# Side-chain preferences of a minibinder against a VanZ-like protein

The target was a VanZ-like domain-containing protein from Neisseriaceae, possibly a single domain of it: MKFMKNKWFIFALMWFGLITYGLLRESSPDGVSLFPYFDKVAHFLLFFCQTWLLARAFLAAKMRVPYMSLWVVMLILAFGTECAQATLTTTRDADFWDGVADMFGASIALLFAQKASEIFTRQSDEKKA

The starting design was a 93-residue minibinder: SKEKLKKLLKKAEEALEELDEKIMIIPAVFFLLLFLSAKSDDSEENEAILKMLKEMLKIQIKMLIEAMIKFFKEVDKFKEEEEKEEEKEKKKQ

Predicted structure:
């Protein structure tokens, strides 16, 4: 129950809903493009934030972050969203480079989560001493 | 010293909190972008708001990178001092 109630897990669920709505919603043919490569930056940021929130939920629950499991989950999510985009839109094929941006974002988030775990682990060791 | 170690840990924790705040602003900006894009047709007011959000996103990305670098530096400082204290404890044995 502790993991399910912490604010980081709740934020992760809310962000997952936003990713699903934002990536799967097909608007006008050009969509919203704020600057060059915006869709690649958006994919990076969306997956970076999603992965970070999930990792922080584990750290807040004083649990070990399952880095490989999270990476695989995010890989499944990246693949699933590309498949869903290809299915729900007739104008776009699955874009391999969107998946690369997704997984790069997830990977960077896990790197930072590993760094963050260094100070959480020491807090646990101080309690034992 | 153990007092220095506690101060460095506190600074690393503060840097993490700053990083968390910078990360959490990104979802808020994306929520606003999606909401405005879905709610309104092409209007002069919506174009101005979208341009402002674009600039806010660029600034937020820069601030995020700065917070990420600061976080790494503060944790590294803590780990270096921790290693020094562990070596001192071994020599006292």
């Amino acid at each position: 129950m502790k993991f399910m109630k912490n604010k980081w897990f709740i934020f992760a669920l809310m962000w997952f809903g936003l990713i699903t709505y934002g990536l799967l919603r097909e608007s006008s043919p050009d969509g919203v493009s704020l600057f060059p490569y915006f869709d690649k930056v958006a994919h990076f940021l969306l997956f970076f934030c999603q992965t970070w929130l999930l990792a922080r939920a584990f750290l807040a629950a004083k649990m070990r972050v399952p880095y490989m499991s999270l990476w695989v989950v995010m890989l499944i999510l990246a693949f699933g969203t590309e498949c869903a985009q290809a299915t729900l839109t007739t104008t776009r094929d699955a874009d391999f480079w969107d998946g690369v941006a997704d997984m790069f974002g997830a990977s960077i988030a896990l790197l930072f989560a590993q760094k963050a775990s260094e100070i959480f682990t020491r807090q646990s060791d101080e309690k034992k001493a | 010293s153990k007092e220095k170690l506690k101060k460095l840990l506190k600074k690393a924790e503060e840097a993490l909190e700053e990083l968390d705040e910078k990360i959490m602003i990104i979802p808020a900006v994306f929520f606003l972008l999606l909401f405005l894009s879905a709610k309104s047709d092409d209007s002069e007011e919506n174009e101005a708001i979208l341009k402002m959000l674009k600039e806010m996103l660029k600034i937020q990305i820069k601030m995020l990178i700065e917070a990420m670098i600061k976080f790494f530096k503060e944790v590294d400082k803590f780990k270096e001092e921790e290693e020094k204290e562990e070596e001192k404890e071994k020599k006292k044995q």

The site was a largely helical, hydrophobic surface of the target, including W15, L45, F48, W52, F112 and I119, with charged residues such as R56, K115 and E118. Two binder helices lay across it. All structures and outcomes here were predicted by a model, and none was measured experimentally. Each step edited the parent, meaning the best design up to that point, and was compared with it.

## The helical face and its charged edge

Step 1 combined M24→F and L34→M in binder helix 1 and was computed to be unfavorable. The phenylalanine kept methionine's contact with target F11 and added W8 and L53, while M34 settled against target G22. In helix 2, however, binder F71 lost target F112. Extra local contact did not ensure a better interface, and the parent was kept.

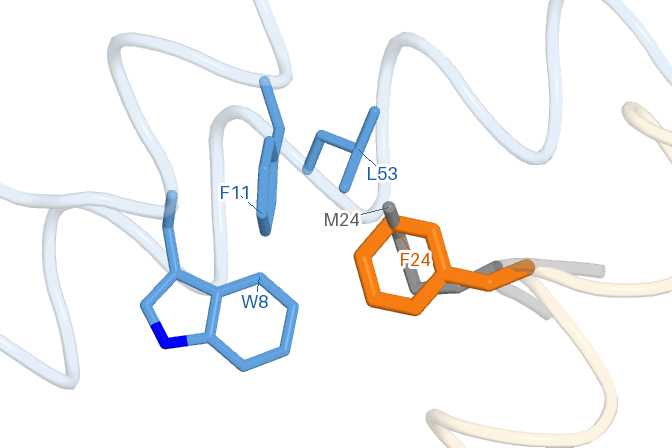
M24→F with target W8, F11 and L53; in close-ups the old side chain is gray, the new one orange and target residues blue. These views use one predicted model apiece and draw its polar contacts as dashes; the text follows the consensus of the predictions, so the two can differ.

Step 2, A12→V in helix 1 with L57→F in helix 2, was expected to reduce affinity. Valine met target I119 as alanine had, and the new ring reached beyond target F35 to F38, V41 and L45. Binder L9 and V75 lost contacts, so the added bulk may have shifted the helices. Neither edit was retained.

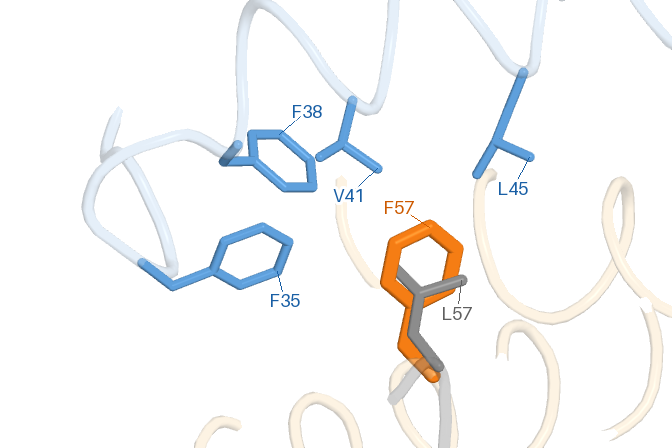
L57→F with target F35, F38, V41 and L45.

With I23→Y and F78→A in step 3, the design was far less likely to bind, by the model, and was dropped. Binder I23 had rested against target F48, C49 and W52, and binder F78 against I119. The variant could not be placed reliably, so crowding by tyrosine and the loss of the F78 ring remained only possible causes.

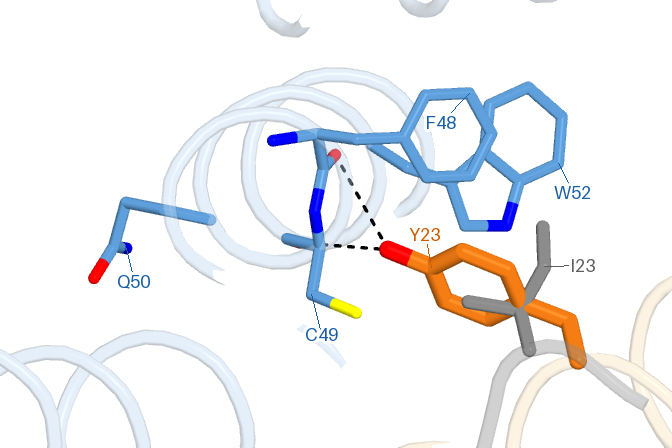
I23→Y with target F48, C49, Q50 and W52.

Step 4 paired S37→I in helix 1 with V75→T in helix 2, which the model scored as unfavorable. Isoleucine only grazed target R25, G31 and V32. Valine had touched target K115, E118 and I119, whereas the similarly shaped but more polar threonine kept only K115. Binder F78 also lost I119, and the parent stood.

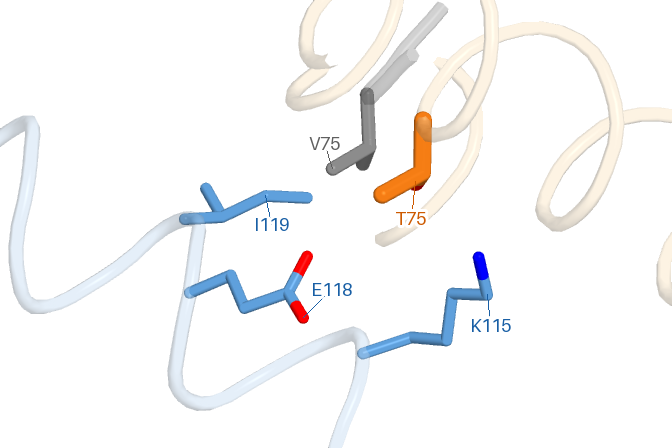
V75→T with target K115, E118 and I119.

The helix 2 edits of step 5, K79→P and E82→R, were expected to lower affinity and were discarded. They removed a likely repulsion between binder K79 and target R122, but also the salt bridge from binder E82 to that arginine. The replacements made only faint contact, and proline may have distorted the helix.

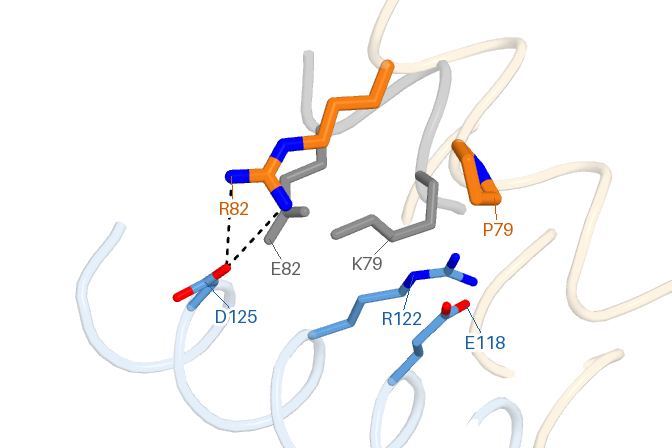
E82→R and K79→P with target E118, R122 and D125.

## Around target L45, F48, F112 and the L34 loop

In step 6, I23→M alone left the design less likely to bind, by the model. Methionine retained target F48 and W52 but lost C49. The compact, branched isoleucine, which was kept, probably fitted this space better than a flexible chain.

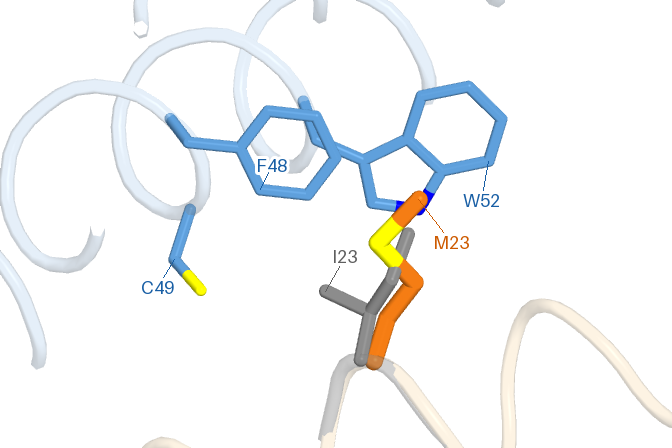
I23→M with target F48, C49 and W52.

Step 7, I61→Y in helix 2, made no appreciable difference to predicted affinity. Isoleucine had leaned on target L45, whereas tyrosine found no consistent partner. That contact appeared dispensable, perhaps because binder F30 picked up target L18 and F35. The parent was unchanged.

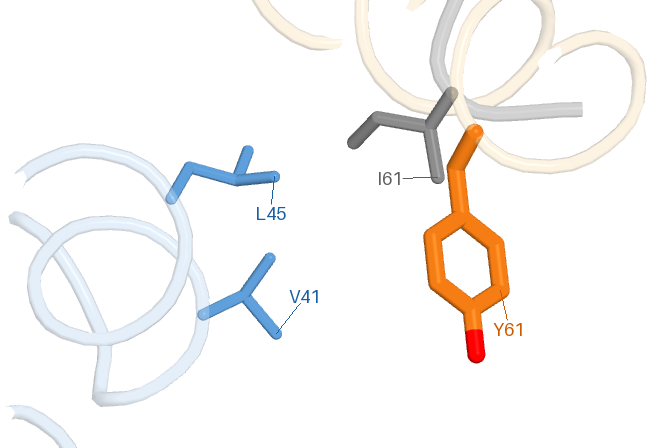
I61→Y with target V41 and L45.

F72→L, in step 8, was computed to be neutral and was not adopted. The smaller helix 2 side chain gave up target K115 but still met F112, suggesting that hydrophobic contact sufficed without an aromatic ring.

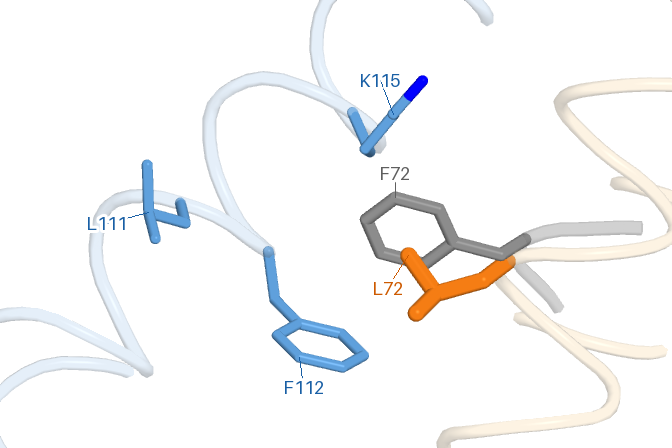
F72→L with target L111, F112 and K115.

Step 9 made L33→I in helix 1, leaving the design about as likely to bind, by the model. Neither isomer engaged the target consistently, which plausibly explained the indifference. Leucine stayed.

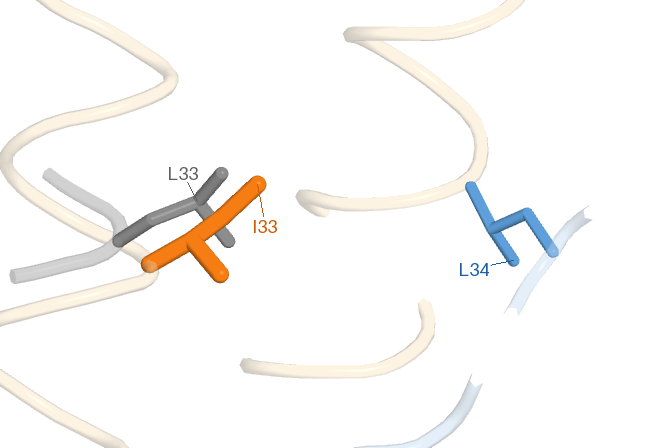
L33→I with target L34.

## Helix 1 and the rim of the site

Step 10 introduced P27→M, which was expected to enhance affinity. Methionine preserved proline's contacts with target W15 and C49 and extended to L53, while binder F72 gained target L111. The longer chain probably filled the hydrophobic surface more completely, and restoring a backbone NH may have steadied helix 1. This design became the parent.

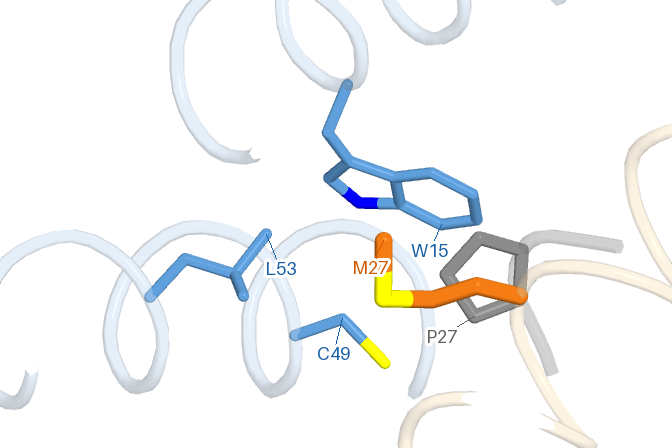
P27→M with target W15, C49 and L53.

L16→Q in step 11 was computed to be unfavorable. Leucine had nestled against target W52 and F120; glutamine left both and hydrogen-bonded to target Q123. A polar bond at the rim apparently could not replace contact with aromatic rings, and L16 was retained.

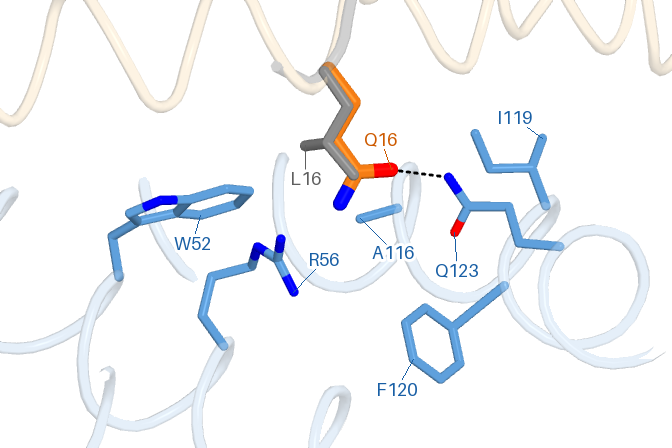
L16→Q with target W52, R56, A116, I119, F120 and Q123.

Step 12, E13→D with S37→D, left expected affinity essentially unchanged. Both original residues had only brushed the target. Binder D13 now hydrogen-bonded to target Q123, and D37 formed a salt bridge with target R25 and a hydrogen bond to the V32 backbone. Such bonds may barely repay the cost of shedding water, and the pair was not kept.

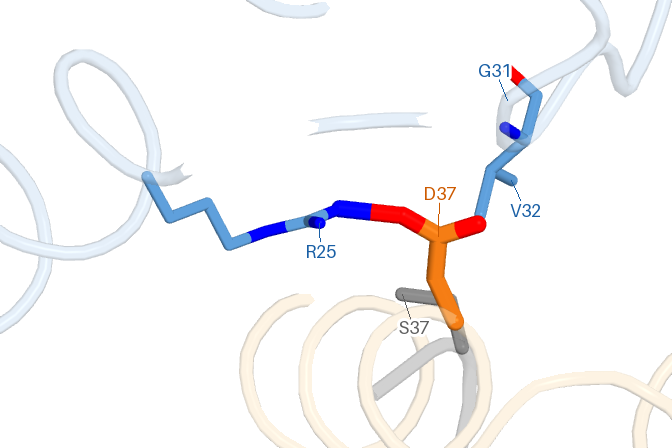
S37→D with target R25, G31 and V32.

In step 13, V75→R was expected to reduce affinity sharply. Arginine formed a salt bridge with target E118, but lost valine's contact with I119 and brought positive charge beside target K115. The bridge from binder D76 to K115 also disappeared. As threonine had hinted, this position seemed to suit a small nonpolar residue, and valine remained.

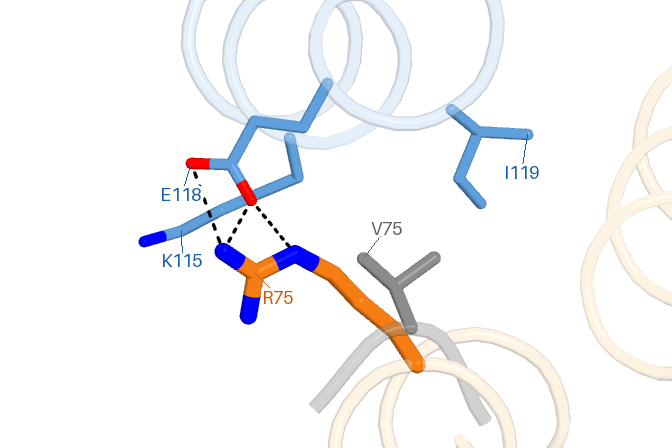
V75→R with target K115, E118 and I119.

## Between target W15, F35 and L45

Step 14 joined F30→I in helix 1 to K54→G in helix 2, and the design was more likely to bind, by the model. Isoleucine kept target W15 and exchanged F38 and A42 for L45. Glycine gave up lysine's hydrogen bond to the target L34 backbone and only skimmed L34 and F35. Smaller side chains may have let the helices seat better, but the contacts offered no clear explanation, and neither edit was tested alone. Both entered the parent.

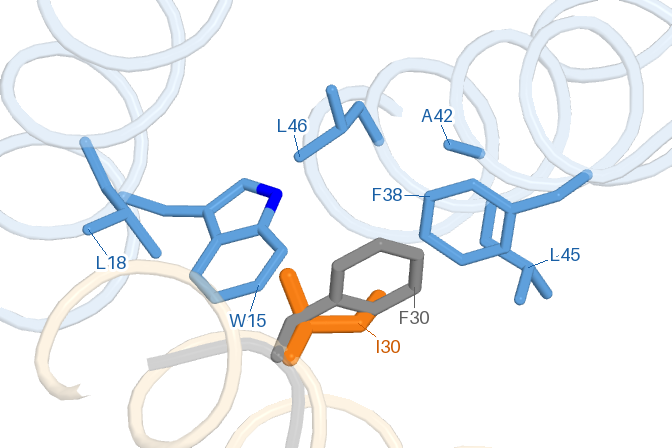
F30→I with target W15, L18, F38, A42, L45 and L46.

Step 15, L57→S with L64→Y in helix 2, was computed to be strongly unfavorable. Serine abandoned leucine's contacts with target F35 and L45. Tyrosine engaged target F48 more fully, but binder M68 lost that ring and I30 lost L45. Either the stripped hydrophobic contact or the added bulk could have been responsible, and both edits were rejected.

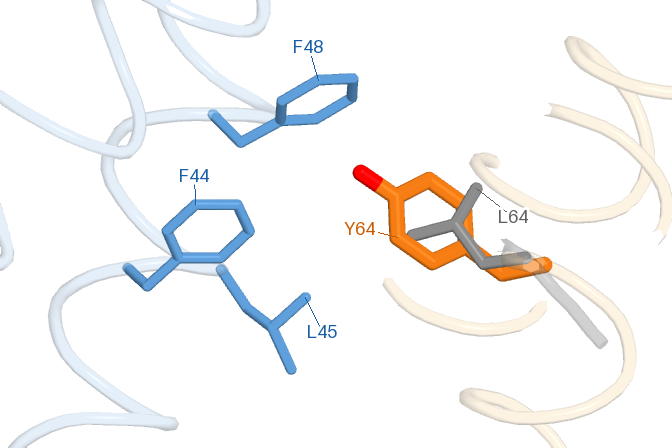
L64→Y with target F44, L45 and F48.

I61→P in step 16 made the design much less likely to bind, by the model, and was set aside. Proline lost target L45 and scarcely reached V41, while binder L57 lost target F35. Because tyrosine had shed the same L45 contact without penalty, disruption of helix 2 was the likelier cause.

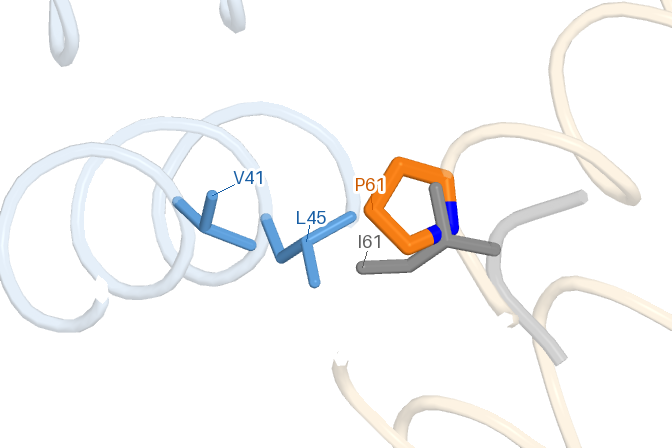
I61→P with target V41 and L45.

## What the target wants from a binder

The best design came from step 14, carried P27→M, F30→I and K54→G, and was far more likely to bind than the start, by the model: SKEKLKKLLKKAEEALEELDEKIMIIMAVIFLLLFLSAKSDDSEENEAILKMLGEMLKIQIKMLIEAMIKFFKEVDKFKEEEEKEEEKEKKKQ

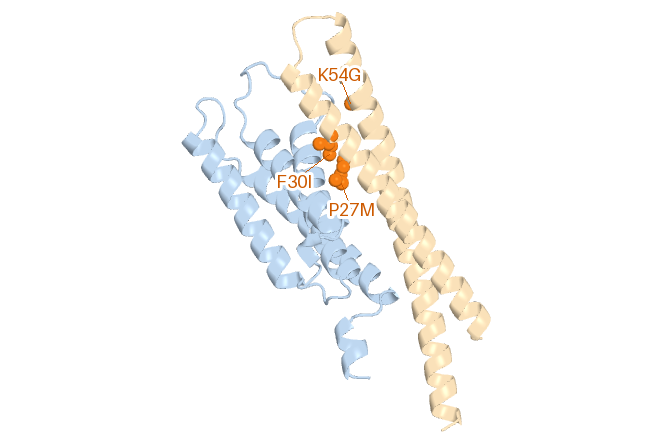
The final complex, with the target pale blue, the binder pale orange and side chains that differ from the start as orange spheres.

The predictions favored well-fitted hydrophobic side chains along binder helix 1: leucine at 16 against target W52 and F120, isoleucine at 23 against F48 and W52, and methionine at 27 across W15, C49 and L53. Isoleucine at 30 was favored together with glycine at 54.

On helix 2, they favored valine at 75 beside target I119 and, less certainly, leucine at 57 against F35 and L45. Binder M68, F71 and F72 covered target F112, with leucine tolerated at 72. Salt bridges from binder D20 to target R56 and from binder D76 to target K115 were present in the confidently modelled final interface, although neither acidic residue was edited.

The model argued against polar replacements at binder positions 16 and 75 and against introducing proline into helix 2. Added aromatic bulk and new polar bonds at the rim brought no predicted gain in the variants tried.